Interviewer: What surface does this minibinder cover on its target, a sporulation protein from Bacillaceae?

The target sequence, possibly a single domain, is MWKEFLSSIGFGSAKVETVIAKEVYKPGDTIKGVVKIHGGNTEQTINKITLSLYTSLEETRDDSDFSFIDEECRHVELGNIGTIHPGEQRSIPIQIPLSANHPITKGNLKTFLRTSLGIPQAVNTTSEDEIIIS

The starting binder is SLERLLRMFDIMFDDLEQLAAEEDEEALEEVKALRAERKAEAKDDDDLWNYLQKIAGYADYYRARRAARRAQ

This is the structural model for those sequences.
Amino acid sequence: MWKEFLSSIGFGSAKVETVIAKEVYKPGDTIKGVVKIHGGNTEQTINKITLSLYTSLEETRDDSDFSFIDEECRHVELGNIGTIHPGEQRSIPIQIPLSANHPITKGNLKTFLRTSLGIPQAVNTTSEDEIIIS
Amino acid sequence: SLERLLRMFDIMFDDLEQLAAEEDEEALEEVKALRAERKAEAKDDDDLWNYLQKIAGYADYYRARRAARRAQ
């Protein structure tokens, strides 16, 4: 019960980090990187890794209010991850192609890569990285 | 950047060294020798991807052997 509660808010679960080769890419490039998973306090099964490349457009309303329009540009799922033990590390190479028409990073329009671990009966663990398209 | 490339290779090699050490000392020494020879070998994104795939393949090999040992 106590362990299950902490897991429901992400405490003690496996963690994810994504390192990409460059901070700046051109439309049409392919992003190369590594996803690092570090096991949490308990043994967990990871159903999949989800990589979501998306743009986020900030729109200003009434001076102090903001809204964001997010659009997914690429979706990659990696399966067959399996069980990760406490303290275990796992490293997975990834690649994500950019559209030749991917928007340039400019002003209020930004590009992000979100990495998520699908863990049954736990809050998904995520990380986000901004990528500059120039 | 070079810093990001080095971090990425270090992440992959840390994983591989842990698995090789669980195999035996000879395996660990081989991985350490390979790591020591790692420099700016990736010259573009395709070279980087291929090199990381090779490291991942070694890690998968050792992971399969570990699973076999644990099943006994």
């Amino acid at each position: 019960m106590w362990k299950e509660f902490l897991s429901s808010i992400g405490f003690g679960s496996a963690k994810v980090e994504t390192v990409i080769a460059k901070e700046v890419y051109k439309p049409g490039d392919t992003i190369k990187g590594v996803v690092k998973i570090h096991g949490g306090n308990t043994e967990q099964t990871i159903n999949k890794i989800t990589l979501s490349l998306y743009t986020s457009l900030e729109e200003t309303r009434d001076d102090s209010d903001f809204s964001f329009i997010d659009e997914e540009c690429r979706h990659v799922e990696l399966g067959n991850i399996g069980t990760i033990h406490p303290g275990e590390q796992r490293s997975i190479p990834i690649q994500i192609p950019l559209s030749a028409n991917h928007p340039i990073t400019k002003g209020n329009l930004k590009t992000f890569l979100r990495t998520s671990l699908g863990i049954p009966q736990a809050v998904n663990t995520t990380s986000e990285d901004e990528i500059i398209i120039s | 950047s070079l810093e990001r490339l080095l971090r990425m290779f270090d992440i992959m090699f840390d994983d591989l060294e842990q698995l090789a050490a669980e195999e035996d000392e000879e395996a660990l020494e081989e991985v350490k020798a390979l790591r020591a020879e790692r420099k700016a070998e990736a010259k573009d994104d395709d070279d980087l991807w291929n090199y990381l795939q090779k490291i991942a393949g070694y890690a998968d090999y050792y992971r399969a052997r570990r699973a076999a040992r644990r099943a006994q």

Designer: Its first and third helices cover a set of strands and adjoining loops. The target offers hydrophobic Val19, Val34 and Pro93, with charged residues such as Glu17, Lys32 and Arg90 around them. All structures and effects on binding here are computed, not measured, reflecting a model's judgment of the interface. Each design is built on and compared with the best so far, the template.

Interviewer: What does Asp15 to Ala do in the binder's first helix?

Designer: It is expected to enhance affinity greatly, and becomes the template. Aspartate touches the target's Arg90 and Ser91, hydrogen bonding to the Ser91 backbone. Alanine rests against Gln89 and Arg90, while the binder's Gln18 gains a hydrogen bond to the target's Gly87 backbone. A small, uncharged side chain probably lets the helix settle without burying a charge.

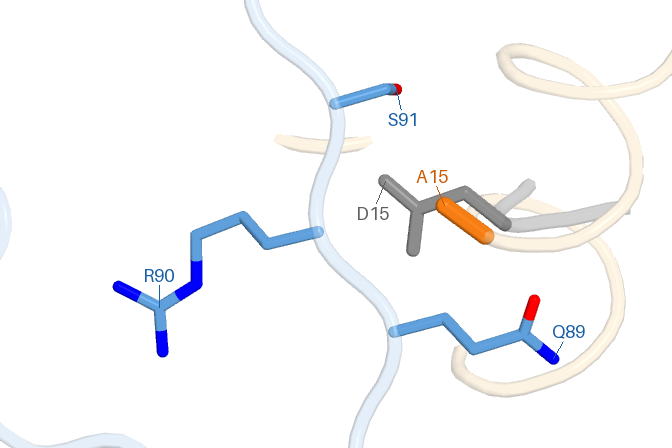
Asp15 to Ala, with the old side chain gray, the new one orange, and target Gln89, Arg90 and Ser91 blue. In every panel, a dashed line is a polar contact in that particular model; some don't hold up in repeat predictions, and the text doesn't count them.

Interviewer: And Met12 to Phe with Asp46 to Glu?

Designer: That design is far less likely to bind, by the model. In the template, Met12 lies against the target's Val34, Ser91 and Pro93, and Asp46 forms a salt bridge with its Lys32. No reliable pose emerges afterward. A rigid ring may crowd the methionine's site, but either substitution could be responsible.

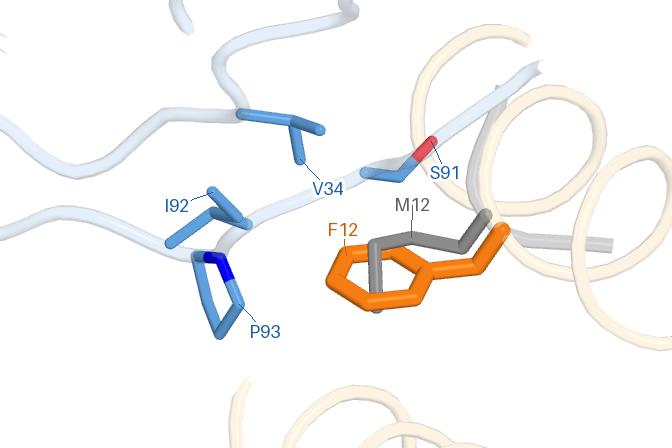
Met12 to Phe, with target Val34, Ser91, Ile92 and Pro93.

Interviewer: What about Leu5 to Tyr?

Designer: Affinity is expected to rise, so Tyr5 joins the template. Leucine only grazes the target's Ala21, whereas tyrosine makes solid contact, presumably through its longer reach.

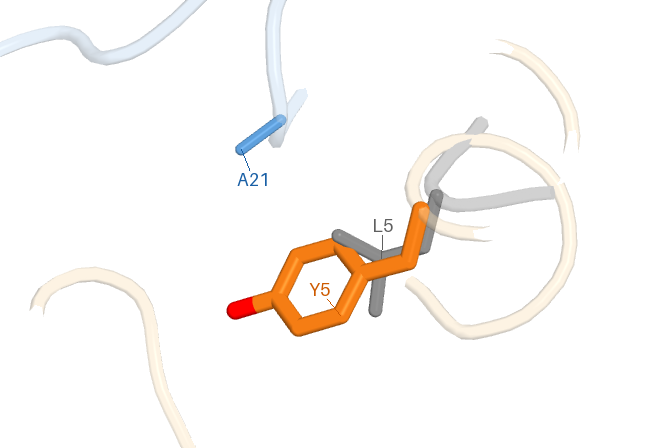
Leu5 to Tyr, beside target Ala21.

Interviewer: How does Ile11 to Gly fare?

Designer: The model makes binding much less likely. Isoleucine fits against the target's Val19, Val34 and Lys36, and with glycine the binder cannot be placed reliably. Glycine removes that hydrophobic bulk and may also loosen the helix.

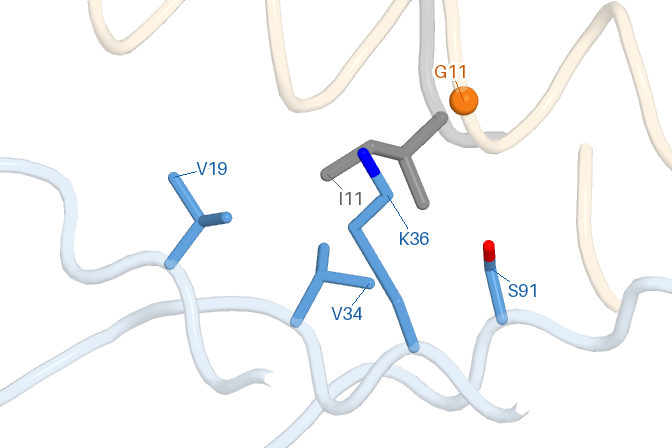
Ile11 to Gly, with target Val19, Val34, Lys36 and Ser91.

Interviewer: Arg7 to Tyr?

Designer: Expected affinity is about the same, so the template stands. Arginine forms a salt bridge with the target's Glu17 and touches Val19, but also sits near positively charged Lys36. Tyrosine keeps only the Val19 contact, so losing an attraction and a repulsion may even out.

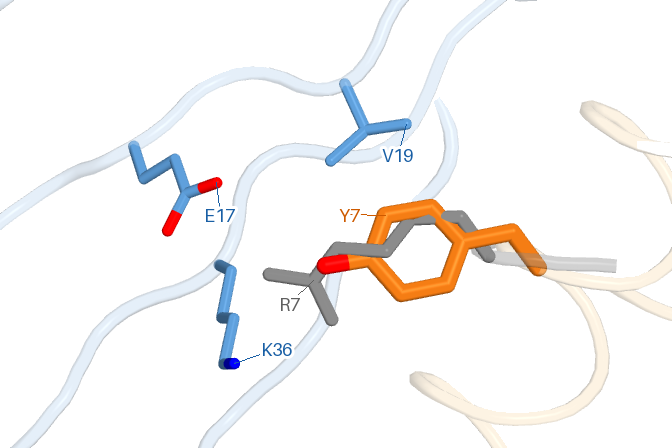
Arg7 to Tyr, with target Glu17, Val19 and Lys36.

Interviewer: What happens with Met12 to Pro?

Designer: This is expected to reduce affinity. Proline still touches the target's Ser91 but loses Val34 and Pro93, and the binder's Ser1, Tyr5 and Leu52 lose contacts too. It is shorter than methionine and probably distorts the helix.

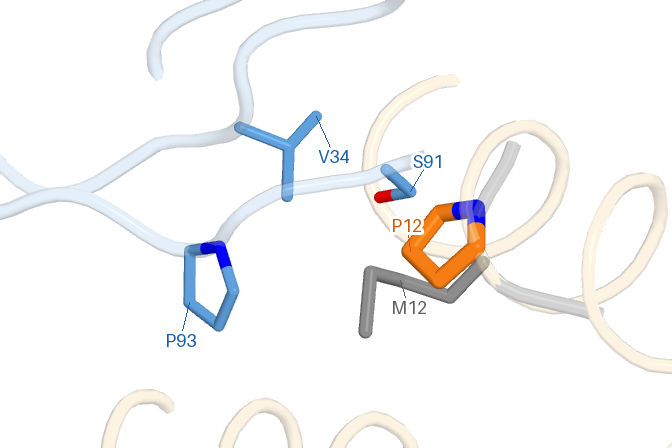
Met12 to Pro, with target Val34, Ser91 and Pro93.

Interviewer: And Asp45 to Ser, in the third helix?

Designer: By the model, the design is less likely to bind. Aspartate forms a salt bridge with the target's Lys22 in this template, while serine just brushes Lys32. A negative charge seems useful near these lysines.

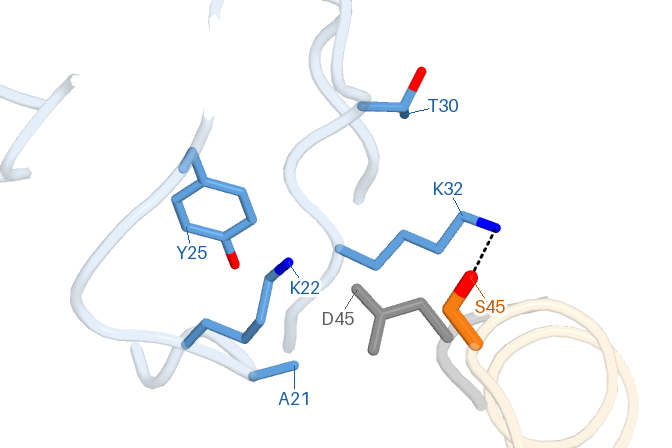
Asp45 to Ser, with target residues including Lys22, Thr30 and Lys32.

Interviewer: Leu52 to Val?

Designer: No real change in affinity is expected, and leucine stays. It reaches the target's Val34 and Pro93, whereas valine reaches only Pro93. The binder's Trp49 and Gln18 pick up contacts, which may compensate.

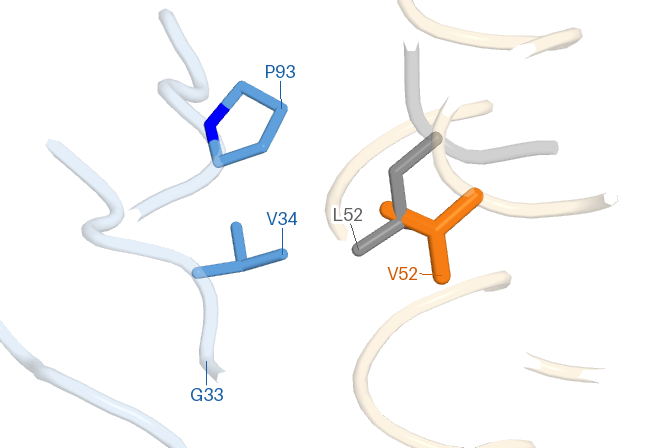
Leu52 to Val, with target Gly33, Val34 and Pro93.

Interviewer: What about Arg4 to Asn together with Phe9 to Leu?

Designer: The pair is expected to enhance affinity, and both enter the template. Asparagine keeps arginine's hydrogen bond to the target's Ile20 backbone and its contact with Ala21, but leaves Lys22 and Glu23. Neither residue at position 9 touches the target steadily, and the binder's Tyr5 loses its hold on Ala21. The contacts don't explain the gain.

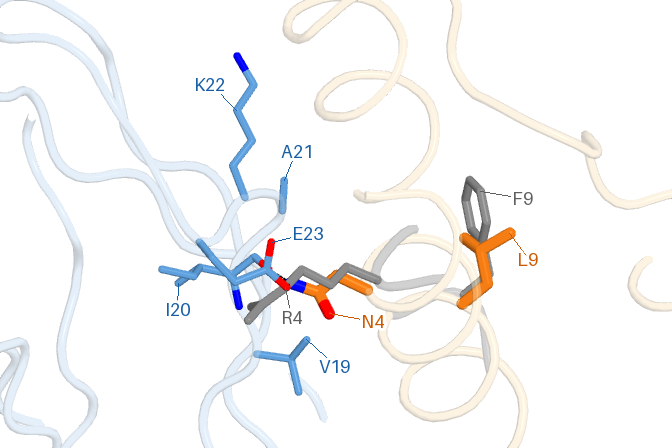
Arg4 to Asn and Phe9 to Leu, with target Val19 through Glu23.

Interviewer: How about Gln53 to Leu?

Designer: Binding becomes less likely, by the model. Glutamine scarcely meets the target's Pro93, while leucine sits against it, and other contacts appear elsewhere. Those additions leave the decline unexplained.

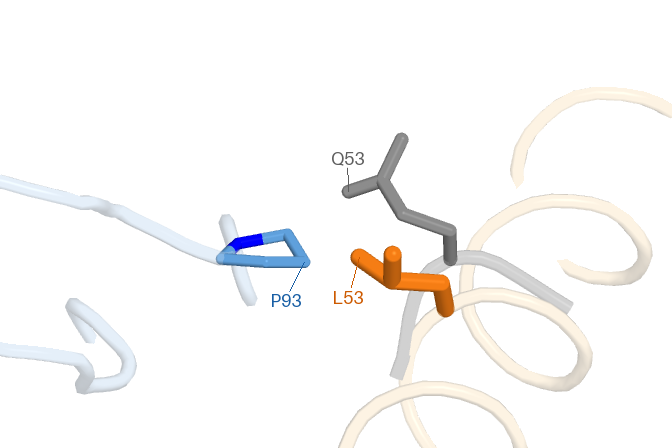
Gln53 to Leu, beside target Pro93.

Interviewer: And Asn4 to Arg?

Designer: That reversal is expected to reduce affinity. Arginine keeps the bond to the target's Ile20 and regains Lys22 and Glu23. Since Leu9 stays, asparagine itself is favored here, perhaps because it makes the backbone bond without bringing a long, positive side chain beside Lys22.

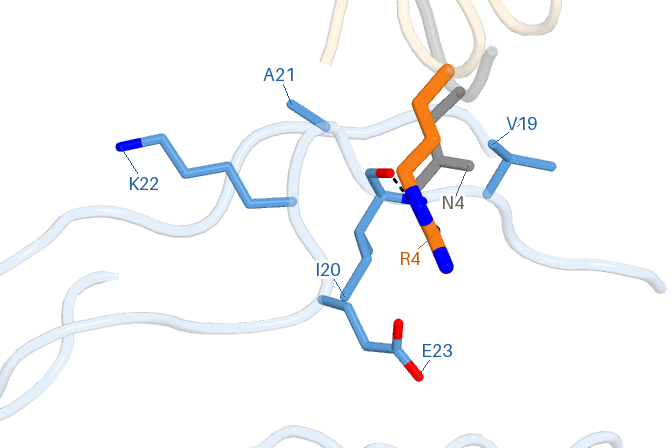
Asn4 to Arg, with target Val19 through Glu23.

Interviewer: What does Asp45 to Glu do?

Designer: The model expects lower affinity. Aspartate now only skims the target's Lys22, Thr30 and Lys32, and glutamate has no lasting contact. The binder's Leu52 also loses Val34 and Pro93. The charge is unchanged, so side-chain length or helix placement may matter.

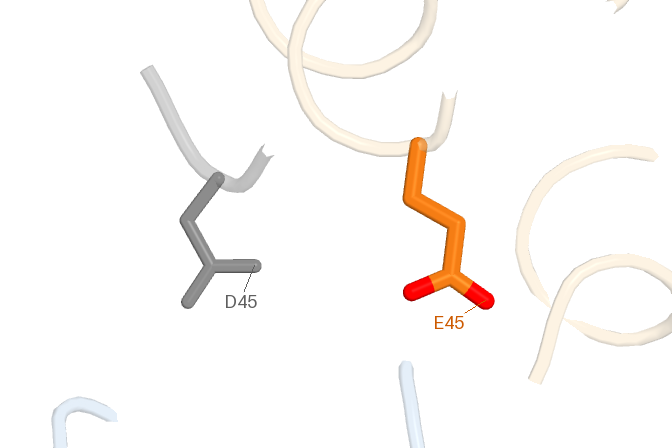
Asp45 to Glu, with the old binder overlaid on the new pose and no target residue near enough to draw.

Interviewer: Arg7 to Met with Gln18 to Leu?

Designer: A large loss of affinity is expected. Methionine keeps the target's Val19 but gives up the Glu17 salt bridge. Gln18 hydrogen bonds to the backbone of the target's Gly87 and Gln89, whereas leucine merely touches Gln89. Tyrosine tolerates losing that bridge, so I suspect position 18, though this design cannot separate them.

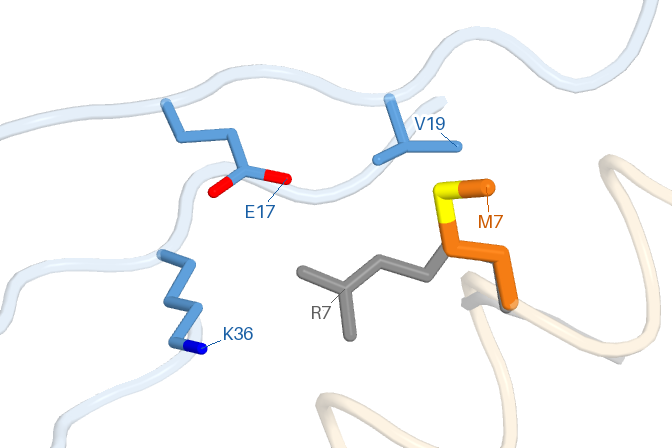
Arg7 to Met, with target Glu17, Val19 and Lys36.

Interviewer: And Arg7 to Lys with Asp45 to Glu?

Designer: This design is less likely to bind, by the model. Lysine preserves the target's Glu17 and Val19 as partners. Glu45 again makes no steady contact, and Leu52 again pulls away. This resembles Glu45 alone, which could account for the decline.

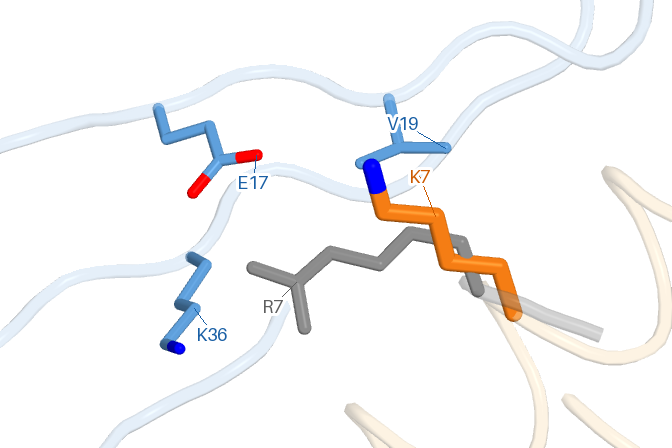
Arg7 to Lys, with target Glu17, Val19 and Lys36.

Interviewer: How does Arg7 to Tyr fare on the present template?

Designer: It leaves expected affinity essentially unchanged, and arginine stays. This time tyrosine hydrogen bonds to the target's Glu17 and leans against both it and Val19, apparently a fair exchange for the salt bridge.

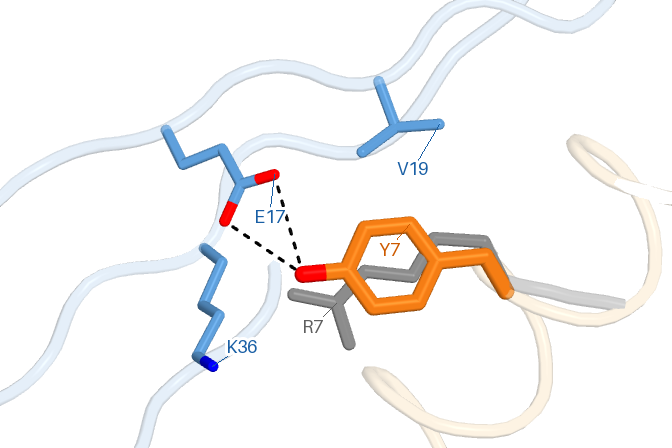
Arg7 to Tyr, with target Glu17, Val19 and Lys36.

Interviewer: What about Arg7 to Asp with Asp45 to Pro?

Designer: Together they are expected to reduce affinity sharply. No dependable pose remains. Asp7 could repel the target's Glu17, which arginine attracts, and Pro45 removes a charge near its lysines and may strain the helix. Their shares are unknown.

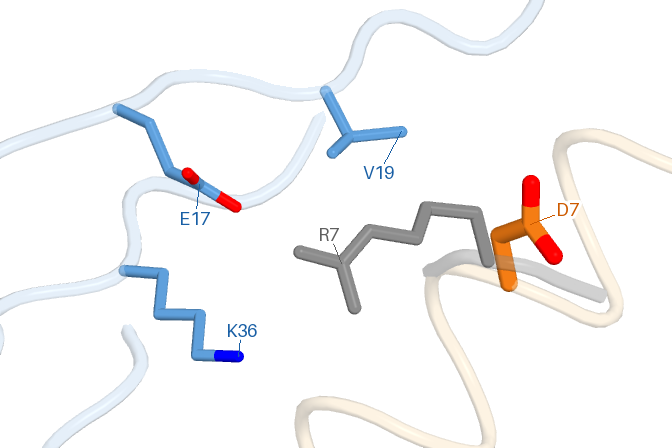
Arg7 to Asp, with target Glu17, Val19 and Lys36.

Interviewer: Gln18 to Lys?

Designer: The model finds this less likely to bind. Lysine loses glutamine's bonds to the target's Gly87 and Gln89 backbone and its contact with Glu88, retaining only a light touch on Gln89. The binder's Ala15 also loses Arg90. An amide, which both donates and accepts hydrogen bonds, seems to suit this backbone.

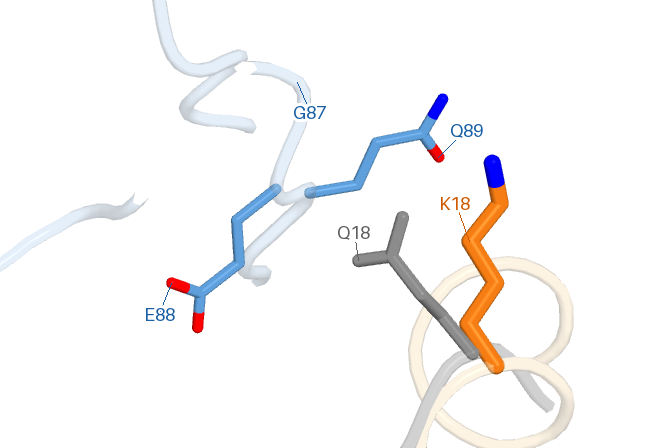
Gln18 to Lys, with target Gly87, Glu88 and Gln89.

Interviewer: And Arg7 to Lys with Asp46 to Gly?

Designer: Expected affinity falls steeply. Lysine again holds the target's Glu17 and Val19, while glycine loses aspartate's faint contact with Lys32. So small a change in contacts explains little. Glycine may destabilize the third helix, but its effect is not isolated.

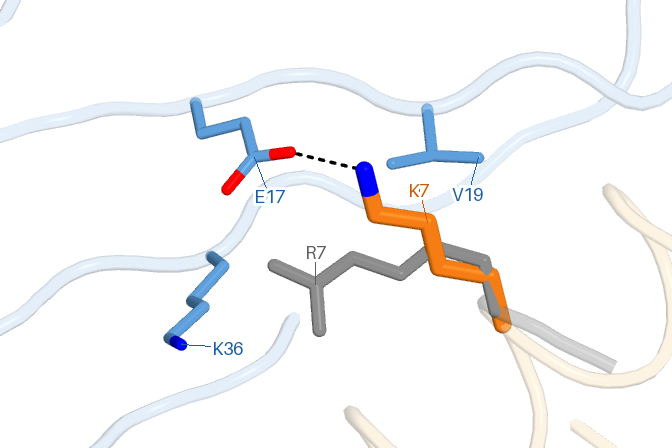
Arg7 to Lys, with target Glu17, Val19 and Lys36.

Interviewer: Which design comes out best overall?

Designer: The one carrying Arg4 to Asn, Leu5 to Tyr, Phe9 to Leu and Asp15 to Ala. By the model, it is far more likely to bind than the starting binder, and its interface is confidently predicted.

Its sequence is SLENYLRMLDIMFDALEQLAAEEDEEALEEVKALRAERKAEAKDDDDLWNYLQKIAGYADYYRARRAARRAQ

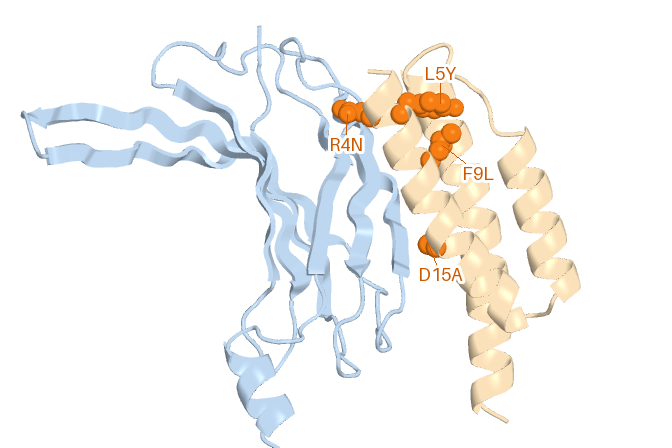
The final complex, with the target pale blue, the binder pale orange, and side chains that differ from the start as orange spheres.

Interviewer: What does this target want from a binder?

Designer: The predictions favor a hydrophobic center, with binder Met8, Ile11 and Met12 covering the target's Val19 and Val34, and Met12, Trp49, Leu52 and Ala56 around its Pro93. Of these, only positions 11, 12 and 52 are varied, and 52 accepts valine.

Around that center, they favor small, uncharged alanine at binder position 15, tyrosine at 5, and amides at 4 and 18 that hydrogen bond to the target's backbone. Position 7 takes arginine or tyrosine beside the target's Glu17 and Val19. Aspartate is preferred at 45 and, less certainly, at 46, near the target's lysines.

They argue against glycine at 11, proline at 12, lysine at 18 and leucine at 53. Extra contact alone is no guide, since Arg4 and Leu53 both touch more of the target yet lower predicted affinity.